# Substitutions in a minibinder against an ArsR-type helix-turn-helix protein

Target, an HTH arsR-type domain-containing protein from Pseudomonadota: MEMKDAVKALAAIGHESRLTVYRLLVQAGPAGLPAGQLAEKTGIPPSSLSFHLKELVHAGLLASRQEGRFVIYEARFESMAELLAYLTDNCCGGEPCAPTNIAACPSPTSARARRSKTSLEESTS

Starting minibinder, 90 residues: YSDDSFARFWKKLNKFLDAIAKVVKAIKRLQGNDDDDDFDDDIDDDDDDDDDIADAIADFIQQLIQQGGITIEQALVKLAIAIYRIFMSS

Computed backbone of the complex, before any changes:
């Protein structure tokens, strides 16, 4: 996965409506859901939902398939796992972190994160 | 044991994704594009504090870009890595 692919995935998932749709499809599992049920569950207007689904499929986060006259969408969790692996590869100062050892990445970033969640002026380092 | 592990992972992932949405919103504010390419996004931000957070993130991203000499795309990835460390590595 290249940086541009990661940016595309982050930009696609990093929208409130698209994230809501993605979460529902992860919970639905491999069965997926048709767009009509997604519209009912989310309250998103059908035209907006169609655009969101297209964006998520284009980013590789969803897949679609035909079942009868319905198009069924399902989450491709493999794509999310690839994104998280890409971020993990860069989490320890640019060196790959072992997947199980990532939980042991140094706590100093946690202290910084706590500060940045509440402090507007403590941003750059 | 595995069911508990997925539930904990899913909870962390959701927090990560929520934070990513705030970062992406902030980047769109920097680009002068507050409305997405969506046709009709009626979802209101009910909370003015979330707008302040997005503005703070945007200021931080702008400083990262100018001081670091990086693109906005590189800044997004750097912030995503930091957010991952916060939520996924605990």
């Amino acid at each position: 996965m290249e940086m541009k692919d990661a940016v595309k995935a982050l930009a696609a998932i990093g929208h409130e409506s698209r994230l809501t749709v993605y979460r529902l499809l992860v919970q639905a599992g491999p069965a997926g859901l048709p767009a009509g049920q997604l519209a009912e569950k989310t309250g998103i207007p059908p035209s907006s939902l169609s655009f969101h689904l297209k964006e998520l499929v284009h980013a590789g986060l969803l897949a679609s398939r035909q079942e009868g006259r319905f198009v069924i969408y399902e989450a491709r969790f493999e794509s999310m796992a690839e994104l998280l692996a890409y971020l993990t590869d860069n989490c320890c100062g640019g060196e790959p972190c072992a997947p199980t050892n990532i939980a042991a990445c140094p706590s100093p970033t946690s202290a910084r994160a706590r500060r940045s969640k509440t402090s507007l002026e403590e941003s750059t380092s | 044991y595995s069911d508990d592990s997925f539930a904990r992972f899913w909870k962390k992932l959701n927090k990560f994704l929520d934070a990513i949405a705030k970062v992406v919103k902030a980047i769109k504010r920097l680009q002068g594009n507050d409305d997405d390419d969506d046709f009709d996004d009626d979802i209101d931000d009910d909370d003015d504090d979330d707008d302040d957070i997005a503005d703070a993130i945007a200021d931080f991203i702008q400083q990262l870009i100018q001081q670091g000499g990086i693109t906005i795309e590189q800044a997004l990835v750097k912030l995503a890595i930091a957010i991952y460390r916060i939520f996924m590595s605990s």

The site combines hydrophobic target residues, including M3, V7, L10, L19, F77, M80, L84 and L87, with the G14–H15 loop and charged E16, R18 and R23. The binder meets it mainly through helices 1 and 3. All structures and binding outcomes here are computational estimates, and none has been measured.

Each step substitutes binder residues in the parent, the best design so far.

## Step 1: A56->V, F60->A, L76->I, S89->L

Per the model, binding after these substitutions falls below the parent's. In helix 3, L76 lies against target V7 and L10, while I76 keeps only L10, perhaps because isoleucine branches closer to the backbone. Binder L13 also loses target F77, though L89 gains target I102 and L17 gains target Y22. Helix 2 positions 56 and 60 make no lasting target contact.

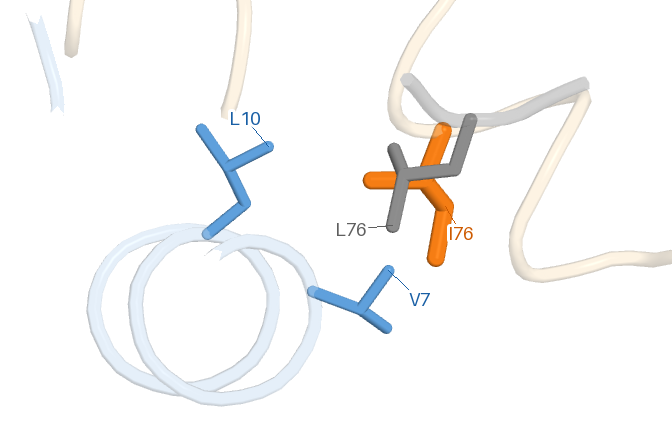
L76->I near target V7 and L10, with the old side chain gray, the new one orange and target residues blue. Here and below, any dashes link polar atoms that lie close in one sampled model; the text goes by what most predictions agree on, which may be fewer bonds.

## Step 2: F9->S, D37->L, D38->Q, S89->M

Predicted binding with this set worsens sharply, and no reliable complex emerges. Of the replaced residues, only F9 in helix 1 steadily touches the target, at F77; the others lie in loops. Trading that aromatic ring for a small polar serine is the likeliest cause.

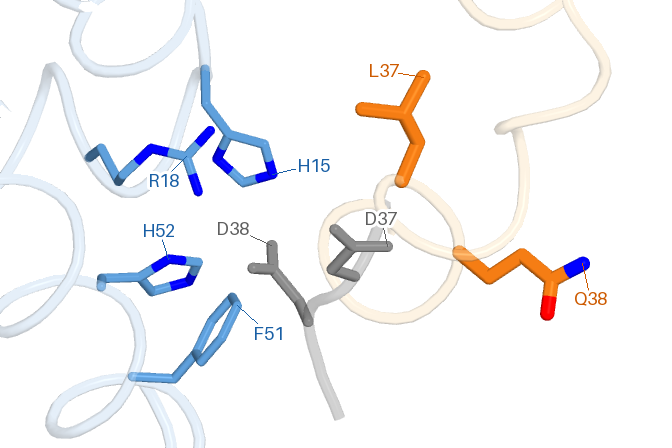
D38->Q and D37->L, overlaid on the parent's pose, near target H15, R18, F51 and H52.

## Step 3: Y1->S, A21->V, D42->E

Once these substitutions are made, the binder is expected to grip the target more tightly than the parent does. In helix 1, A21 touches only target G14, whereas V21 also reaches target H15, E16 and L19 as the binder repositions. Valine plausibly fills space that alanine leaves open, since loop positions 1 and 42 form no lasting contact. All three substitutions carry forward.

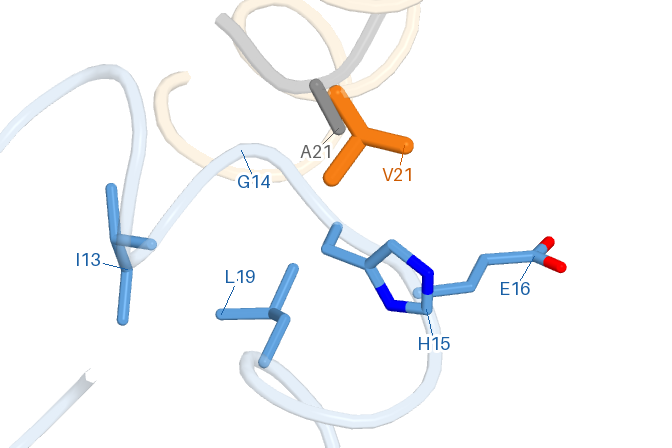
A21->V beside target I13, G14, H15, E16 and L19.

## Step 4: L76->I, V77->L, Y84->F

This helix 3 combination is predicted to destabilize the complex. I76 again loses target V7, while L77 keeps target M3 and adds Y86. F84 retains target L84 and T88 and adds L87. The binder shifts, and its K25 forms a salt bridge with target E16, but its F16 loses target L84 and its A80 loses target L87. Disturbed packing may outweigh the added contacts.

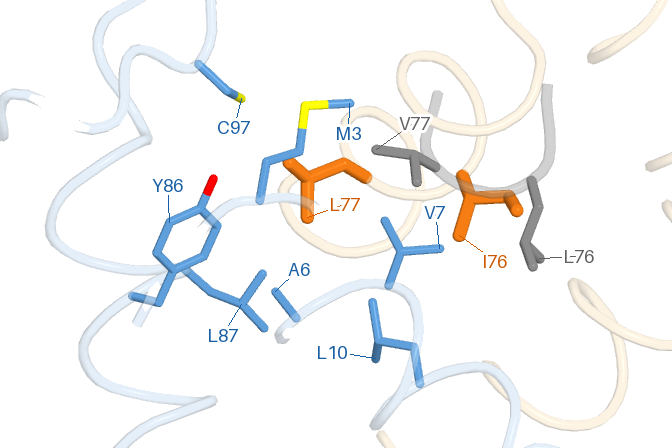
V77->L and L76->I near target M3, V7, L10 and Y86.

## Step 5: N14->Y, F16->S, L17->R, D38->N

Modelled binding after these changes is much weaker, with no dependable placement on the target. In the parent's helix 1, N14 hydrogen-bonds to target R23, F16 covers target L84 and L87, and L17 nestles among target I13, L19 and M80. Serine removes hydrophobic bulk and arginine brings charge into a nonpolar patch, so either could be costly. Loop residue D38 has no stable contact to lose.

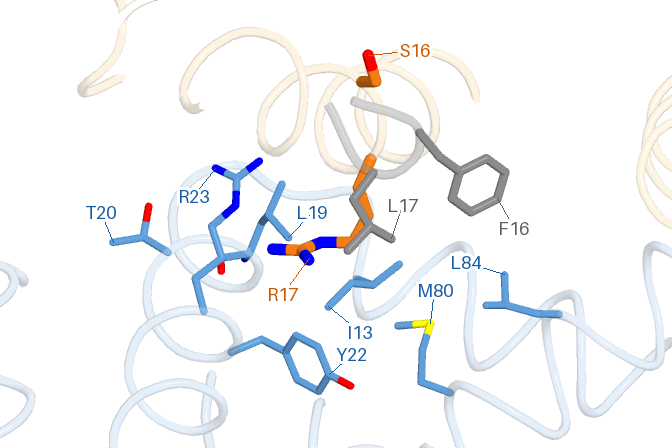
F16->S and L17->R, overlaid on the parent's pose, near target I13, L19, M80 and L84.

## Step 6: N14->S, I20->T, Y84->L

Per the model, binding with this trio drops steeply, and the docking becomes uncertain. The parent's N14 bonds to target R23, its I20 meets target L10, and its Y84 rests on target L84 and T88. Each replacement is smaller and threonine adds polarity, so both helices probably lose their close fit.

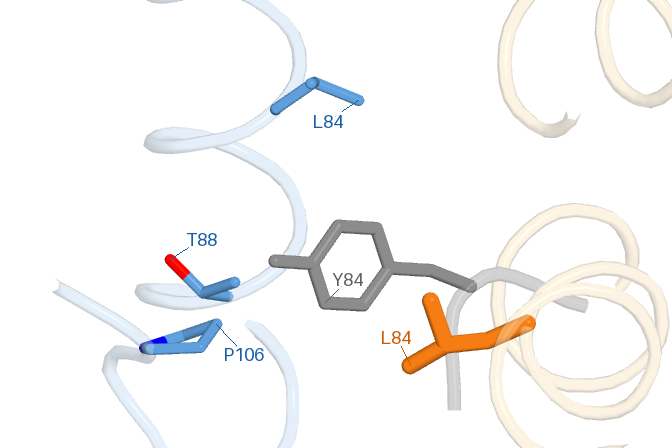
Y84->L, overlaid on the parent's pose, near target L84, T88 and P106.

## Step 7: L13->M, V24->I, E73->F

Computed binding with these substitutions worsens greatly, leaving no trustworthy arrangement. In the parent, L13 sits among target F77, M80 and L84, V24 against target G14, and E73 beside target V7. All three replacements are hydrophobic, so a shape mismatch is possible, but the contacts do not identify the cause.

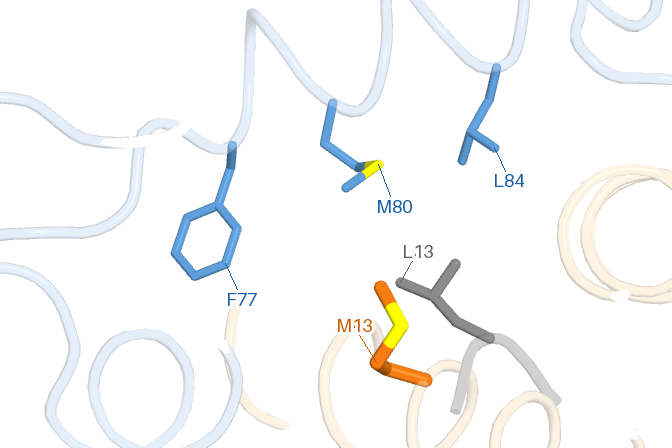
L13->M beside target F77, M80 and L84.

## Step 8: N14->M, D41->Y, E73->D

With these changes, the binder is predicted to hold the target about as tightly as the parent does. M14 lies along target R23 without asparagine's hydrogen bonds, loop residue Y41 loses aspartate's bond to target H52, and D73 keeps target V7. The binder settles differently, and those hydrogen bonds appear replaceable. The parent stays.

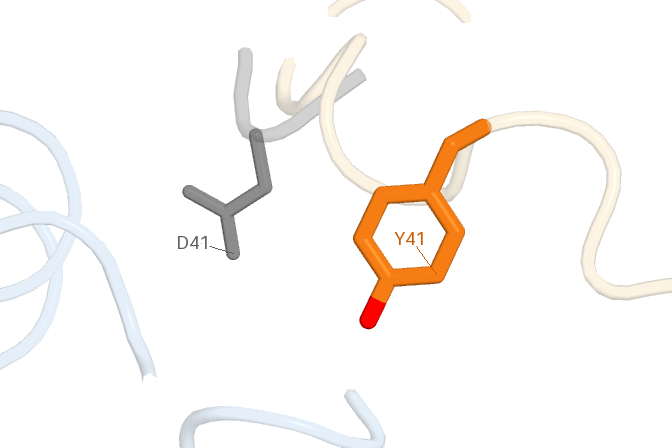
D41->Y, with the old binder overlaid on the new pose and no target residue close enough to draw.

## Step 9: D41->E, L76->G, R85->V

The predicted outcome is a strongly destabilized complex. G76 loses target V7 and L10, E41 loses the bond to target H52, and V85 gives up a marginal contact with target C91. The binder moves, and its A80 leaves target L10 and L87. Because step 8 tolerates losing the H52 bond, suspicion falls on glycine, which removes a hydrophobic side chain and tends to loosen helices.

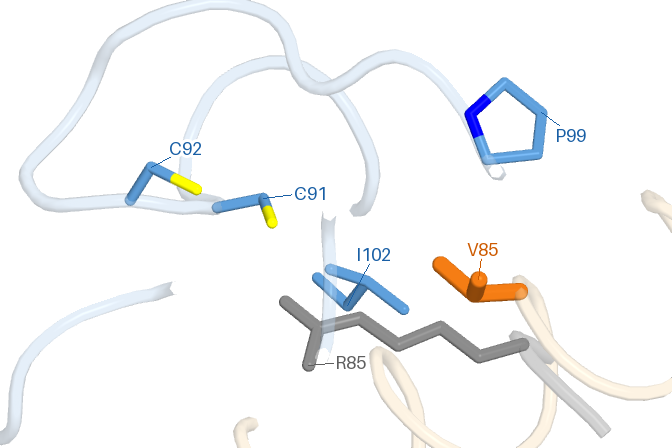
R85->V near target C91, C92, P99 and I102.

## Step 10: K28->R, D35->N, A54->Q, S89->L

Predicted binding after these substitutions is stronger. In helix 1, K28 merely sits near the like-charged target R18. R28 remains near it, but also hydrogen-bonds to the backbone of target A11 and G14 and leans on target H15. Arginine's longer reach and multiple donors plausibly explain the gain, as positions 35, 54 and 89 lack lasting contacts. Binder Y84 also gains a hydrogen bond to target T88, while L76 loses target V7. All four substitutions carry forward.

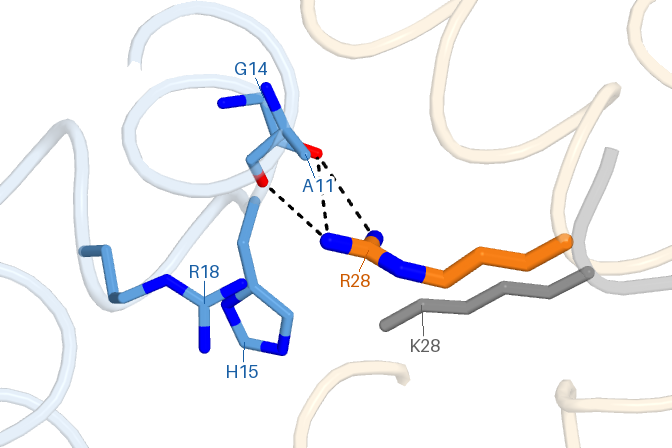
K28->R near target A11, G14, H15 and R18.

## Step 11: E73->Q, A80->P, Y84->A

Per the model, binding after these helix 3 changes moves far downward, with no credible binding mode. The parent's E73 touches target V7, A80 fits against target L10 and L87, and Y84 spans target L84, L87 and T88. Proline probably distorts the helix, while alanine removes both tyrosine's ring and its hydroxyl.

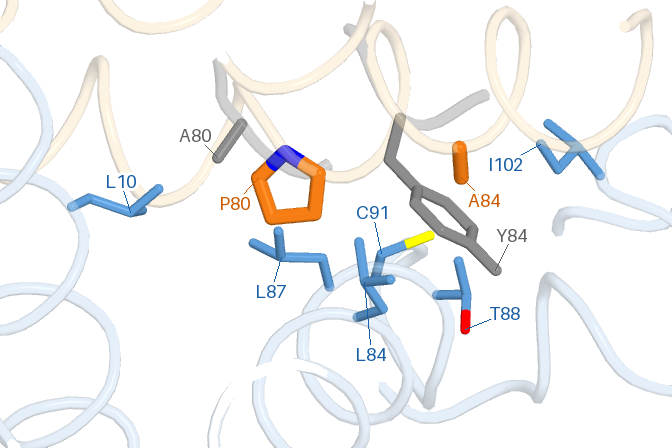
Y84->A and A80->P near target L10, L84, L87 and T88.

## Step 12: N14->D, I20->S, R85->M

Modelled binding with this set worsens severely, and the binder cannot be placed reliably. Aspartate at 14 could in principle pair with target R23, and the parent's R85 only grazes target C91 and C97. A polar residue replacing I20 against target L10 is the more suspect change, echoing step 6, although both steps also alter N14.

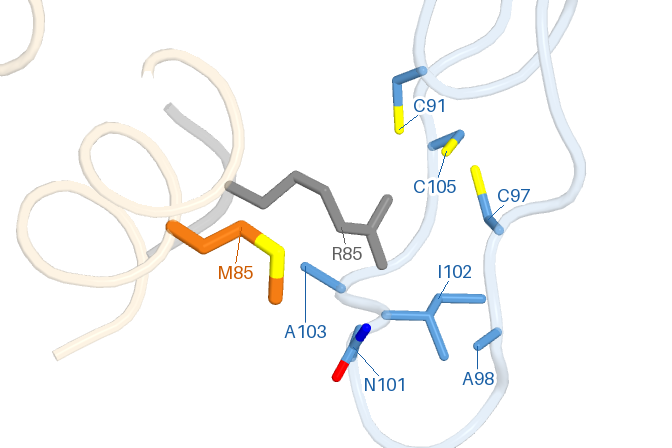
R85->M, overlaid on the parent's pose, near target C91, C97 and I102.

## Step 13: E42->D, D47->E, R85->V

Once these substitutions are made, the expected grip roughly matches the parent's. In the loop, D42 gains a hydrogen bond to target S17, while E47 approaches the like-charged target E16. V85 still brushes target C91, and binder R28 loses target H15. These effects may be small or may cancel, and arginine at 85 seems dispensable. The parent is retained.

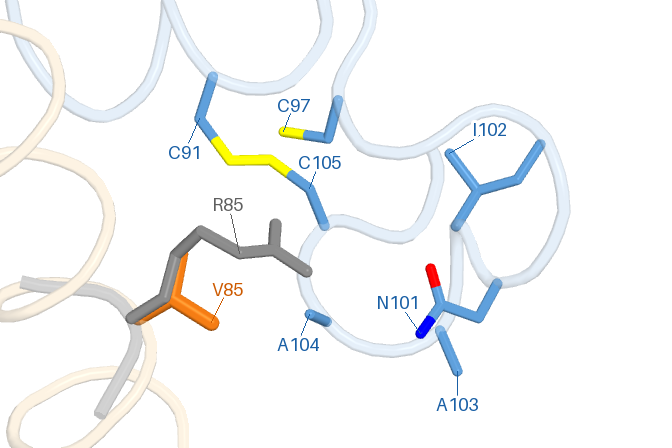
R85->V near target C91, C97, N101 and I102.

## Step 14: E42->D, Q74->E, L76->I, V77->L

These changes destabilize the modelled complex. D42 has no lasting contact, E74 keeps target M3, I76 keeps target L10, and L77 again adds target Y86 to M3. However, binder A80 and I81 both lose target L87, and binder F39 loses target F51. As in step 4, I76 with L77 may keep helix 3 from seating closely.

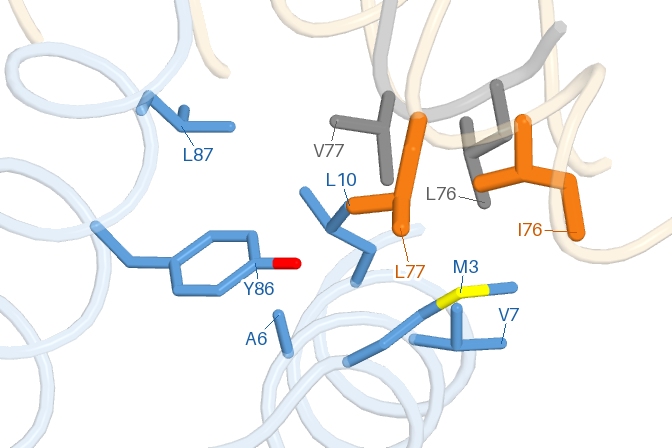
V77->L and L76->I near target M3, L10, Y86 and L87.

## Step 15: L17->M, K25->R, D37->E

Predicted binding after these substitutions is about the same. M17 keeps target I13 and L19 and exchanges M80 for Y22, suggesting that another flexible hydrophobic residue fits here. R25 only skims target E16, where K25 forms a salt bridge, and position 37 still grazes target F51. Binder V21 loses target E16, and R28 loses target A11 and H15, without an evident net cost. The parent stays.

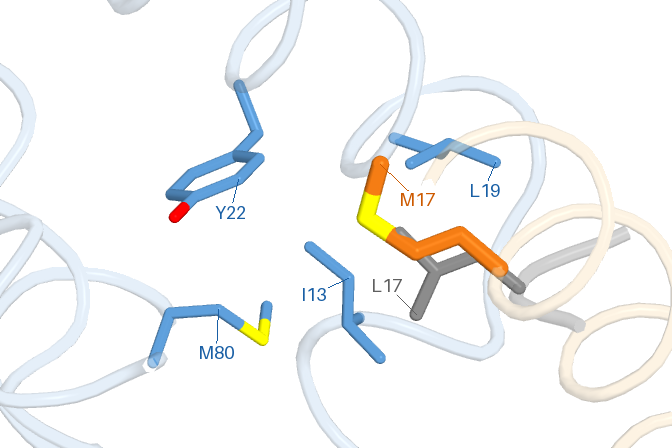
L17->M among target I13, L19, Y22 and M80.

## Step 16: L17->Q, D37->N, E42->I, L89->A

Per the model, binding with this set falls far below the parent's, and no convincing complex forms. The three loop positions contribute little direct contact in the parent. Glutamine resembles methionine in size but puts a polar amide where L17 meets target I13, L19 and M80, making it the probable cause.

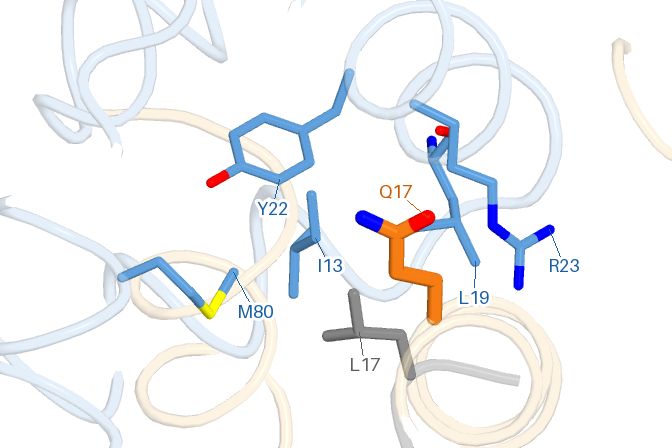
L17->Q, overlaid on the parent's pose, near target I13, L19, Y22 and M80.

## The final design

The best design comes from step 10 and combines Y1->S, A21->V, K28->R, D35->N, D42->E, A54->Q and S89->L. It is predicted to bind far better than the start, with a confidently modelled interface.

Final sequence: SSDDSFARFWKKLNKFLDAIVKVVKAIRRLQGNDNDDDFDDEIDDDDDDDDDIQDAIADFIQQLIQQGGITIEQALVKLAIAIYRIFMLS

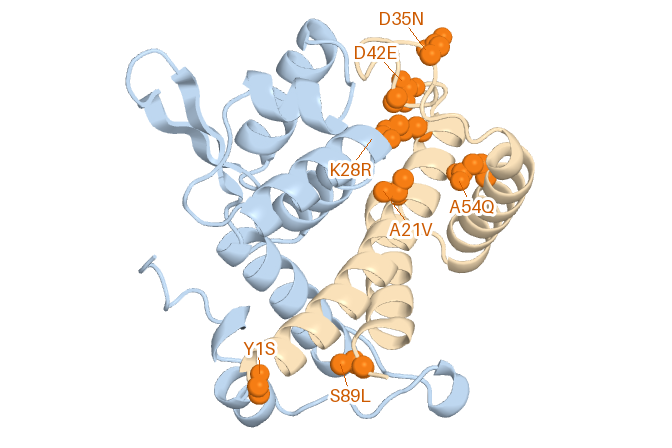
The final complex, with the target pale blue, the binder pale orange and side chains that differ from the start as orange spheres.

## What the target wants from a binder

Because substitutions come in groups, individual preferences are inferences. The predictions favor a hydrophobic face on binder helix 1: F9, L13 and F16 against the target's F77–L87 stretch, leucine or methionine at 17 against target I13 and L19, and I20 against target L10. Around target G14, they favor valine at binder position 21 and an arginine at 28 that reaches the backbone. Near target R23, binder W10 and D18 supply packing and a salt bridge, and position 14 accepts asparagine or methionine.

On binder helix 3, the predictions favor keeping L76, V77, a small A80, I81 and aromatic Y84 along target M3, L10, L87 and T88. Binder position 85 and loop positions 37, 41 and 42 appear more forgiving. The changes to avoid are polar residues at binder positions 9, 16, 17 and 20, glycine or proline within helix 3, smaller nonaromatic residues at 84, and isoleucine at 76, which appears only in designs predicted to bind more weakly.